# Shaping a helical minibinder against a CENP-V/GFA domain

A binder for this site had to cover scattered hydrophobic side chains without stranding the polar groups between them, since burying a polar group costs energy unless it finds a new hydrogen-bonding partner. The target was a CENP-V/GFA domain-containing protein from the Botryosphaeriaceae, and the binder was a helical miniprotein of 92 residues. Every structure and every effect on binding described here was computed, not measured.

Target sequence: MSYTGGCQCGKVKYTFTSEPIHTALCYCTNCQRQTGSTNTASLTVAQQSFTSTGAAPKVYSRKSDAGADVHNHFCGDCGTTCWLTGTLADSVGMLNVRIGTLDDLTLNQKWAPKMEVYCREKYAWLPKLEGTKAFDAMVTAEAIEPFKKGAQ

Starting binder sequence: GDDDEEFEGGISLSMLAEFFKILYEMAKDYMSDEDRKKFEEALRKGDPKKYPDLFEKIEKAAENEEFQKKYKDEFEELMDLFFAYMDDLLFQ

This is the structural model for those sequences.
């Protein structure tokens, strides 16, 4: 099945063919600044299933907290951010799609966010969401230590 | 060491590989011989572009009812950590 989306003016377009690997909200201050809002909402999809199908977007690049390049692909005419890539994301074959750019917005009910990250930055006046796993801040390497013993 | 690309809090690509090794140890007995061989080769070569394919193999194995009886809660917790770590590493 092919899923489609694009920017507000319709010039930038994309398709992807696989179900999202992951769905999340991010409340970090960088995500707030990038959107001019309270958070981002994104799908993570396999890059091999994703194709840019319209006009070439413009790209804004920054360094992530991990020191990798993160690339924001947006329409140069209307300003809509459609997807993100990055040097580390490319190395693992993944990218993020902004959920508000899907052509069929009812898919966002099917693909409701499973996770909320950087909840330390979440405004108190936002409601509690049901069915999500919430994290206050960055997950560290120490979090997986209990699982290293479980395979014995 | 010098080759360890750790950032604040121990974030690195080597950590994503560690997640897949742990997930594989849970799921390997619930995979076909072909999938096990492909998974092990990908881990040995350290080719992270194969990670979406490896994730697909893990999900397929996790559909097995005996896997669910043995690992459901532990698997769900580990997958939550994996995605929180991945999102933070890749896009934040």
């Amino acid at each position: 099945m092919s899923y489609t989306g694009g920017c507000q003016c319709g010039k930038v377009k994309y398709t992807f063919t696989s179900e999202p690997i992951h769905t999340a909200l991010c409340y970090c201050t960088n995500c707030q600044r990038q959107t001019g809002s309270t958070n981002t909402a994104s799908l993570t999809v396999a890059q091999q299933s994703f194709t840019s199908t319209g006009a070439a977007p413009k790209v804004y690049s920054r360094k992530s907290d991990a020191g990798a390049d993160v690339h924001n692909h947006f329409c140069g005419d209307c300003g809509t951010t459609c997807w993100l890539t990055g040097t580390l994301a490319d190395s693992v074959g993944m990218l993020n799609v902004r959920i508000g750019t899907l052509d069929d917005l009812t898919l966002n009910q099917k693909w409701a966010p499973k996770m909320e990250v950087y909840c330390r930055e979440k405004y108190a006046w936002l409601p509690k969401l049901e069915g999500t796993k919430a994290f206050d801040a960055m997950v560290t390497a120490e979090a997986i230590e209990p699982f290293k013993k479980g395979a014995q | 060491g010098d080759d360890d690309e750790e950032f604040e809090g121990g974030i690195s690509l080597s950590m994503l590989a560690e997640f897949f090794k742990i997930l594989y140890e849970m799921a390997k007995d619930y995979m076909s011989d072909e999938d096990r061989k492909k998974f092990e080769e990908a881990l040995r070569k350290g080719d992270p572009k194969k990670y979406p394919d490896l994730f697909e193999k893990i999900e397929k194995a996790a559909e097995n009812e005996e896997f669910q009886k043995k690992y459901k809660d532990e698997f769900e917790e580990l997958m939550d950590l994996f995605f929180a770590y991945m999102d933070d590493l890749l896009f934040q």

The binder met the target mainly through helices 1, 3 and 4. All mutations were in the binder, and each variant was built on the best design so far and compared with it.

## The helical faces and their edges

The variant p.Lys49Phe/p.Leu89His left computed binding about where it was. In helix 3, Lys49 had hydrogen-bonded to the backbone of target Asp90 and Ser91, whereas phenylalanine only grazed Ser91. In helix 4, His89 kept the leucine's contact with target Leu88 and added Ala66 and Met138. Gains and losses may have cancelled, and the starting design remained the best design so far.

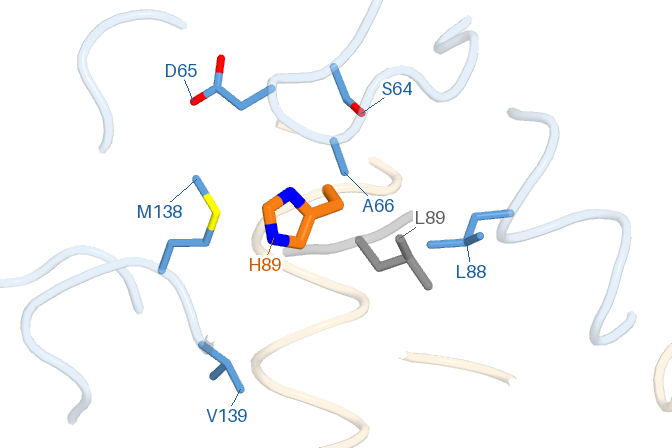
Position 89 with p.Leu89His near target Ala66, Leu88 and Met138, showing the old side chain in gray, the new one in orange and target residues in blue. Here and below, any dashes link polar atoms that lie close in one sampled model; the text follows the consensus of the predictions, so the two can differ.

With p.Met15Val/p.Ile22Thr, both in helix 1, the predicted effect was neutral. Valine retained target Ala141 but lost the methionine's reach to Ile144. Threonine, branched like isoleucine but more polar, still lay against target Phe147 and Lys148, suggesting that this face could accept smaller side chains.

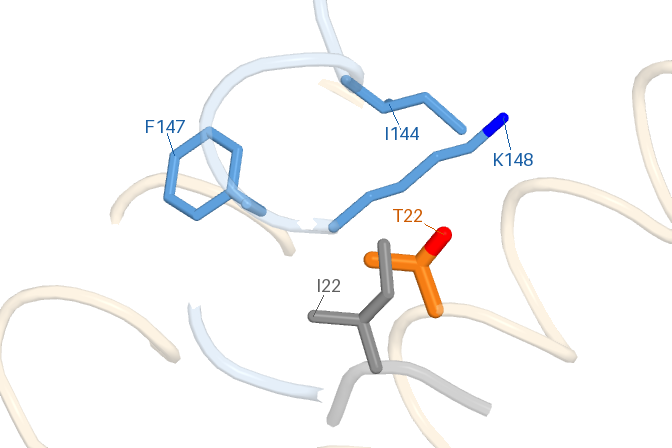
The p.Ile22Thr mutation beside target Ile144, Phe147 and Lys148.

The modelled interaction was essentially unchanged by p.Pro48Leu/p.Asp80Trp. Pro48 in helix 3 had rested on target Ser91 and Val92, while leucine merely brushed Ser91. Trp80 in helix 4 extended the aspartate's contact with target Lys133 to Lys114 and Met115, but covering more surface brought no net benefit.

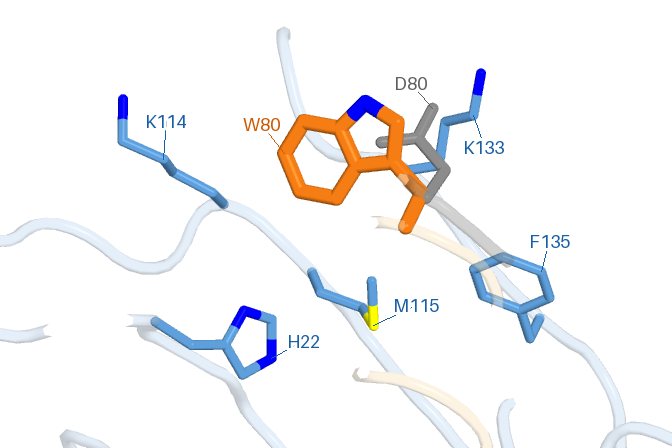
The p.Asp80Trp mutation with target Lys114, Met115 and Lys133.

Computed binding held steady with p.Met15Gln/p.Asp88Ile. Gln15 kept target Ala141 and lost Ile144. In helix 4, isoleucine gave up the aspartate's hydrogen bond to target Tyr118, stayed against Tyr118 and Met138, and added Val117. Hydrophobic contact may have compensated for the missing bond.

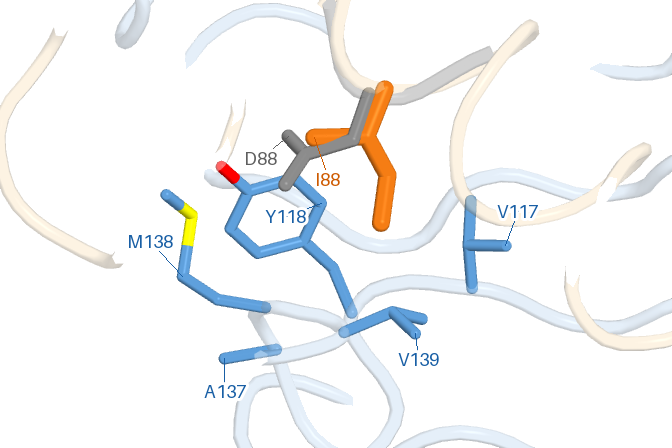
The p.Asp88Ile mutation near target Val117, Tyr118 and Met138.

The pair p.Met15Ala/p.Leu89Gln was predicted neither to strengthen nor to weaken binding. Ala15 lost target Ala141 and scarcely reached Ile144, while Gln89 lay against target Leu88 as leucine had. Given the earlier valine and glutamine variants, the long methionine at position 15 appeared dispensable.

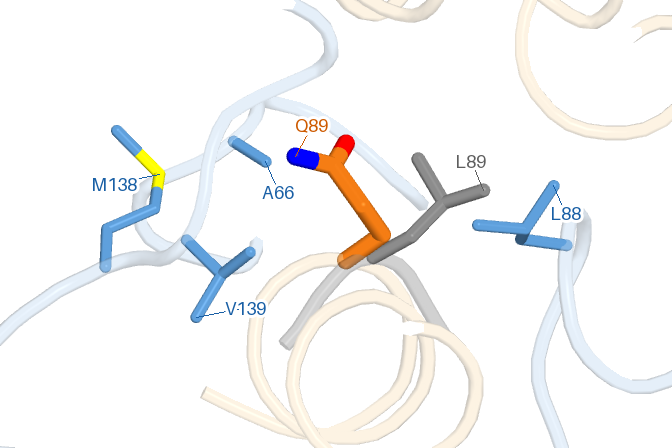
The p.Leu89Gln mutation beside target Ala66, Leu88 and Met138.

For p.Pro52Glu/p.Glu77Arg, computed binding stayed level. The binder shifted on the target, and position 52 in helix 3 moved from target Gly93 and Met94 to Val92 and Gly93. Arg77 in helix 4 met target Phe147 as glutamate had, perhaps because either side chain can lay its methylene groups against a ring.

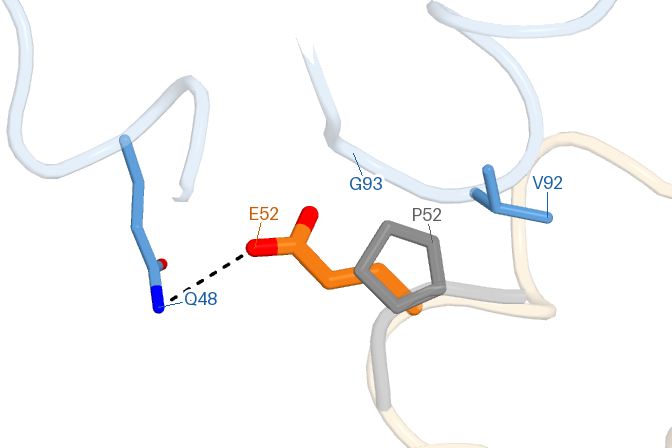
The p.Pro52Glu mutation near target Gln48, Val92 and Gly93, with the old binder overlaid on the new pose.

The predicted effect of p.Glu8Phe/p.Glu74Lys was negligible. Position 8, in the binder's opening loop, had no stable target contact with either side chain. Glu74 in helix 4 had leaned on target Phe147, and lysine only skimmed Phe147 and Gly150. None of the mutations up to this point was kept.

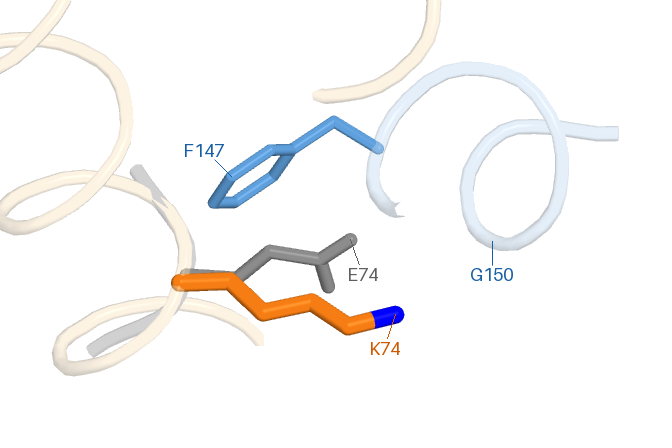
The p.Glu74Lys mutation near target Phe147 and Gly150.

## The tip of helix 4 and its supporting contacts

The variant p.Leu89Val/p.Leu90Ala was predicted to strengthen binding. Val89 kept target Leu88, added Ala66 and hydrogen-bonded through its backbone to Ser64. Ala90 stayed against target Leu88 and Ala89 but gave up Val92 and Met94. The pose shifted, and binder Asp80 formed a salt bridge with target Lys133. Smaller side chains may have let the helix tip settle more comfortably, although neither mutation was tested alone. Both were carried forward in the new best design so far.

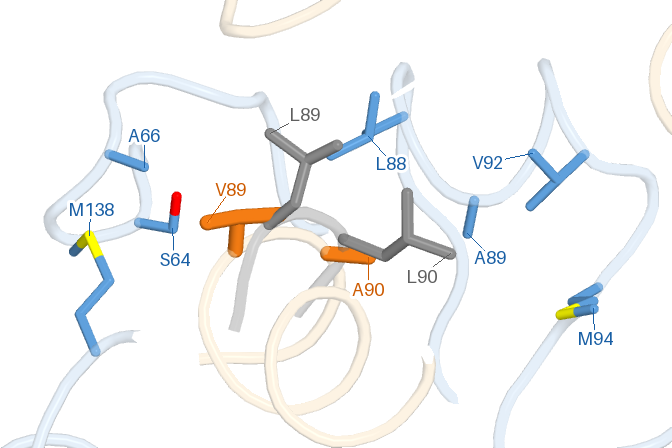
The p.Leu89Val/p.Leu90Ala mutations with target Ser64, Ala66, Leu88, Ala89, Val92 and Met94.

Computed binding went down with p.Ile22Ser/p.Phe83Arg. Ser22 hydrogen-bonded to the backbone of target Phe147 but lost Ile144 and Lys148. In helix 4, Phe83 had covered target Ile21, His22, Met94 and Met115, of which arginine retained only His22. Both mutations removed hydrophobic contact, so either could have been responsible.

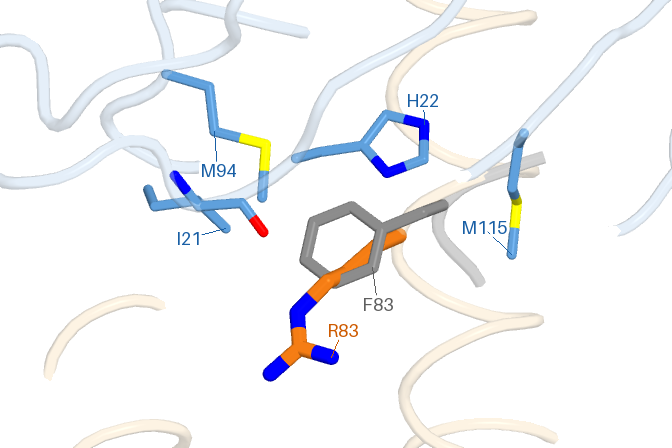
The p.Phe83Arg mutation facing target Ile21, His22, Met94 and Met115.

The modelled interaction got weaker with p.Leu16Ile/p.Met86Ala. Leu16 in helix 1 had sat against target Leu88 and Val92, which isoleucine hardly reached. Met86 in helix 4 had touched target Leu88, Ala89 and Val92, whereas alanine met only Met94. Loosening this shared hydrophobic patch from both sides was a plausible cause.

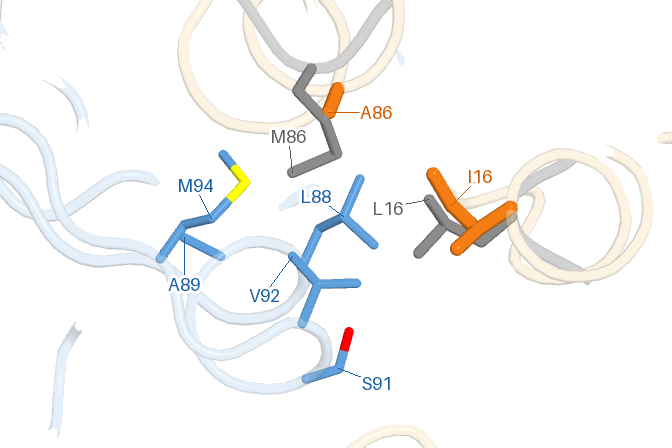
The p.Leu16Ile/p.Met86Ala mutations around target Leu88, Ala89, Val92 and Met94.

The combination p.Phe83Arg/p.Tyr85His was predicted to diminish binding. The pose moved, and Arg83 now kept only target Ile21. His85, also in helix 4, retained the tyrosine's contact with target Val139 but lost Leu88. Arg83 had now appeared in two weaker variants, suggesting that a flexible, charged side chain replaced the ring poorly.

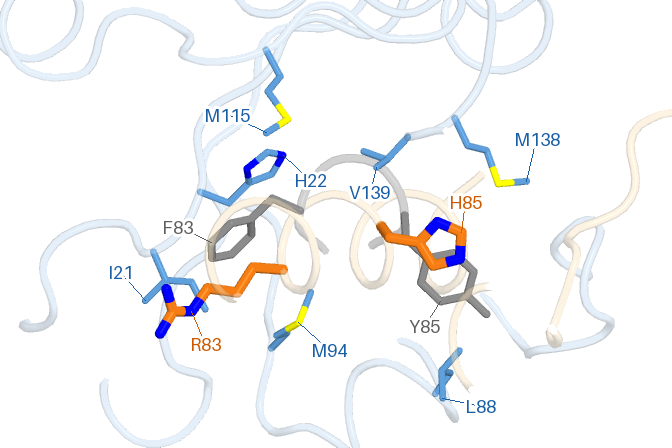
The p.Phe83Arg/p.Tyr85His mutations near target Ile21, His22, Leu88, Met115 and Val139.

With p.Tyr51Gln/p.Phe91Tyr, computed binding hardly moved. Position 51 in helix 3 exchanged target Val92 for Ser91. At the tip of helix 4, Tyr91 preserved the phenylalanine's contacts with target Leu84, Ala89, Leu95 and Asn96, so this pocket seemed able to accommodate an added hydroxyl. The pair was not kept.

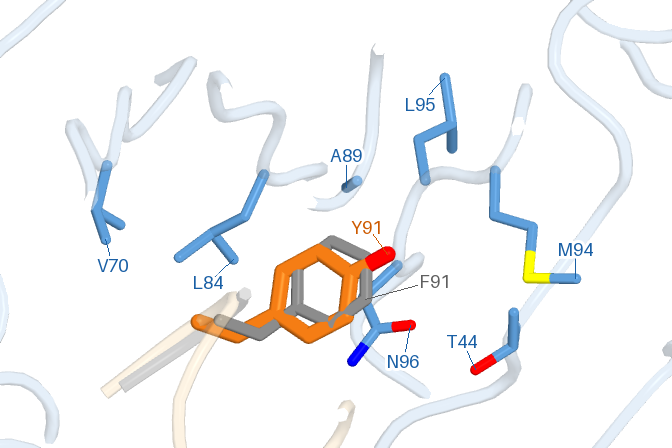
The p.Phe91Tyr mutation among target Leu84, Ala89, Leu95 and Asn96.

The predicted effect of p.Ile11Met/p.Phe83Glu was negative. In helix 1, Ile11 had touched target Ala68 and Leu88, but methionine found no lasting partner. Glu83 hydrogen-bonded to target His22 and stayed near Met115 while losing Ile21 and Met94. A negative charge apparently suited this largely hydrophobic patch no better than a positive one, though Met11 may have contributed.

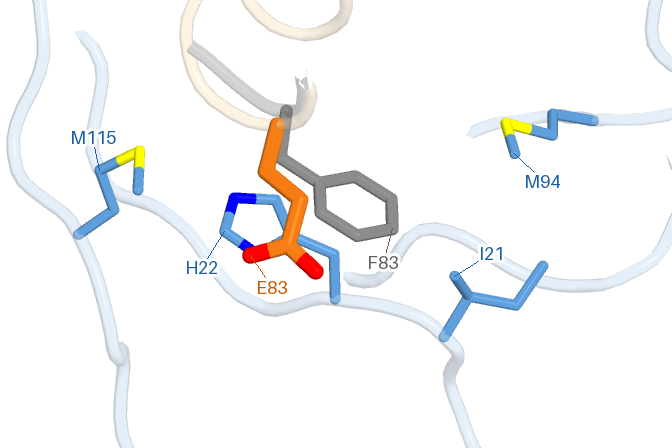
The p.Phe83Glu mutation facing target Ile21, His22, Met94 and Met115.

The variant p.Ala84Met/p.Phe91Ile was predicted to weaken binding. In helix 4, Met84 extended the alanine's contact with target Phe135 to Val117, Met138 and Val139. Ile91, however, lost target Leu84, Ala89 and Leu95, keeping only Asn96. Since tyrosine had been tolerated there, removing the aromatic ring was a likely cause, although crowding by the methionine could not be excluded.

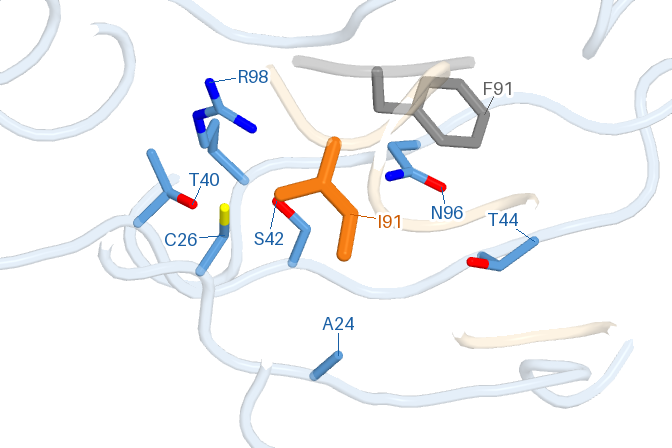
The p.Phe91Ile mutation near target Cys26, Thr44 and Asn96.

## The target's strands and the surrounding rim

No appreciable change in binding was predicted for p.Phe55Met/p.Asp88Tyr. Phe55 in helix 3 had lain against target Ile21 and Met94, while methionine held no steady contact. Tyr88 kept target Tyr118 and Met138, added Val117, Phe135 and Ala137, and hydrogen-bonded to the backbone of Tyr118, Phe135 and Ala137. Those additions may have been offset by the loss at position 55, and neither mutation was retained.

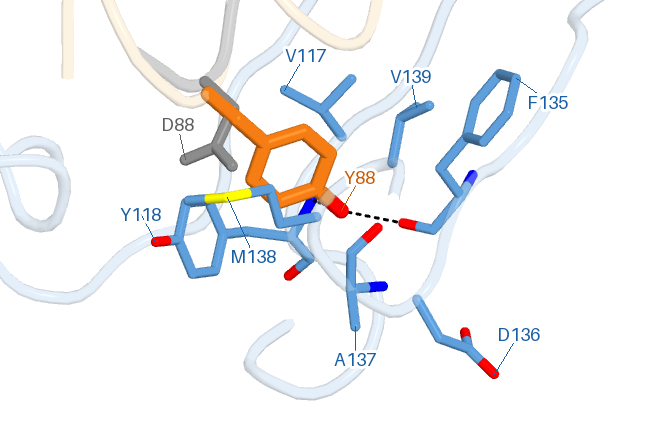
The p.Asp88Tyr mutation with target Val117, Tyr118, Phe135, Ala137 and Met138.

Computed binding went up with p.Ile11Gln/p.Pro48Ser. Gln11 gave up the isoleucine's contacts with target Ala68 and Leu88, and Ser48 only brushed target Ser91, against which proline had rested. The contacts did not explain the gain. Both mutations joined Val89 and Ala90 in the best design so far.

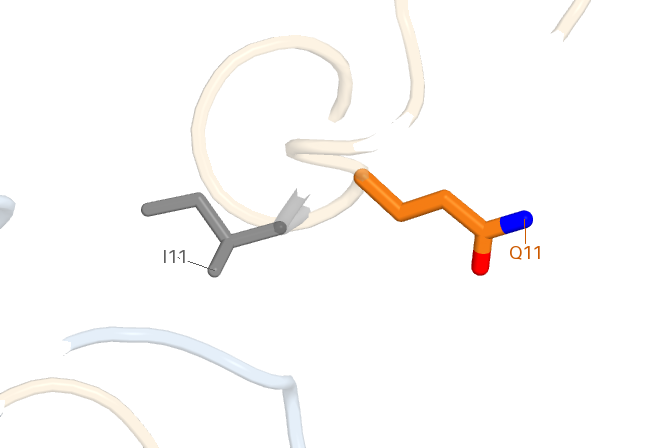
The p.Ile11Gln mutation, with the old binder overlaid on the new pose and no target residue near enough to draw.

The pair p.Phe55Ile/p.Asp87Gln was predicted to boost binding greatly. Position 55 switched from target Met94 to Ile21. In helix 4, Asp87 had hydrogen-bonded to target His22 and touched Val117, whereas glutamine hydrogen-bonded to Thr44 and Asn96. Its longer, neutral side chain can both donate and accept hydrogen bonds, which may have suited these polar strand residues. Binder Ser48 also gained a hydrogen bond to the backbone of target Ser91. The two mutations could not be separated, and both were carried forward.

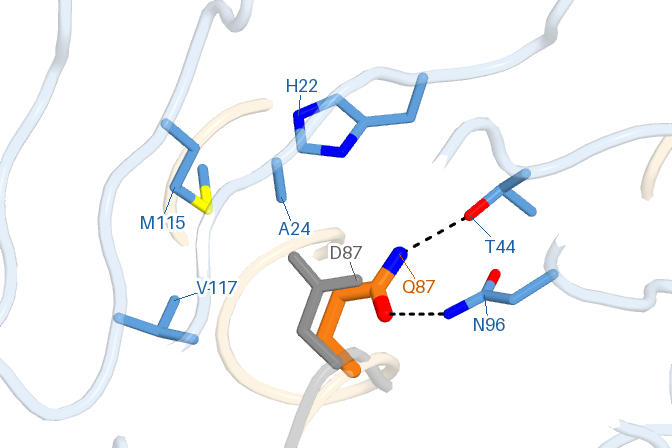
The p.Asp87Gln mutation near target His22, Thr44, Asn96 and Val117.

With p.Gly9Val/p.Phe83Leu, the modelled interaction got much weaker. In the binder's opening loop, Gly9 had grazed target Leu88, and valine instead skimmed Ala66, Gly67 and Ala68. Leu83 kept target His22 but lost Ile21 and Met115, and binder Ser48 lost its hydrogen bond to target Ser91. Hydrophobicity alone seemed unable to replace the broad, flat ring at position 83, although valine may also have restricted the loop.

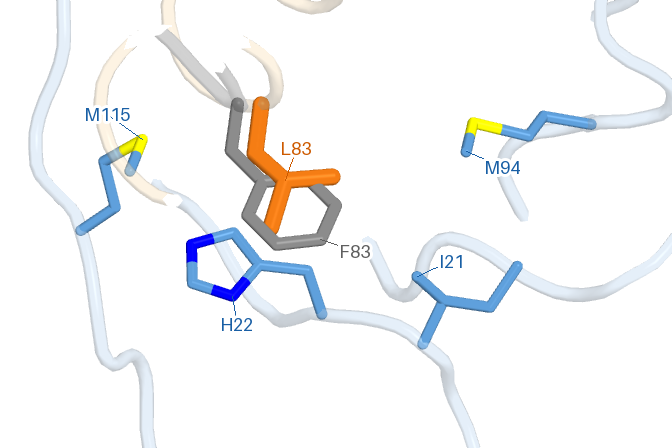
The p.Phe83Leu mutation facing target Ile21, His22, Met94 and Met115.

## The interface as a whole

The best design overall carried p.Ile11Gln/p.Pro48Ser/p.Phe55Ile/p.Asp87Gln/p.Leu89Val/p.Leu90Ala. It was predicted to bind far more strongly than the starting design, and its interface was modelled with confidence.

Final binder sequence: GDDDEEFEGGQSLSMLAEFFKILYEMAKDYMSDEDRKKFEEALRKGDSKKYPDLIEKIEKAAENEEFQKKYKDEFEELMDLFFAYMQDVAFQ

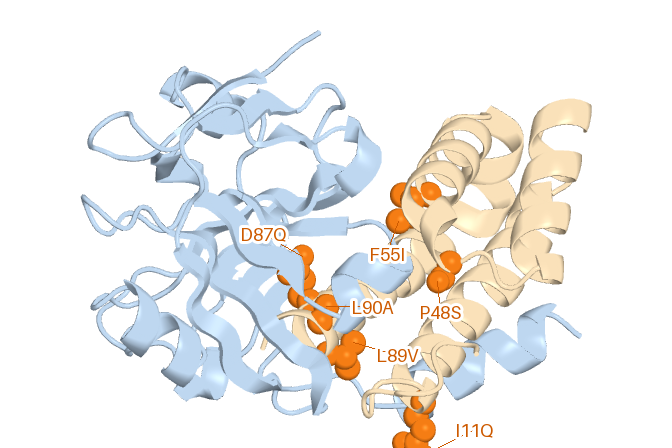
The whole final complex, with the target in pale blue, the binder in pale orange and side chains that differ from the start as orange spheres.

The predictions favored a binder anchored by the end of helix 4. They favored phenylalanine at binder position 83, over target Ile21, His22 and Met115, and phenylalanine or tyrosine at 91, among target Leu84, Ala89, Leu95 and Asn96. Between these rings, they favored glutamine at 87, bonded to target Thr44 and Asn96, together with isoleucine at 55. The compact pair Val89 and Ala90 suited the surface around target Leu88. Gln11 and Ser48 were also favored together, for reasons that remained unclear.

Binder Phe19, Ile22, Leu78 and Leu81 supplied hydrophobic cover around target Ile144 and Phe147, though of these only position 22 was varied. Positions 15, 74, 77, 80 and 88 tolerated quite different side chains, and added bulk at 80 or 88 brought no net predicted gain.

The predictions argued most consistently against replacing Phe83, whether with a charged residue or with leucine. They also disfavored variants that removed the ring at 91 or combined Ile16 with Ala86, and gave reason for caution with Ser22, His85, Met84, Met11 and Val9. Because every mutation came with a partner, these preferences remained inferences about what the target wants: aromatic anchors, a compact helix tip and a matching polar side chain between the rings.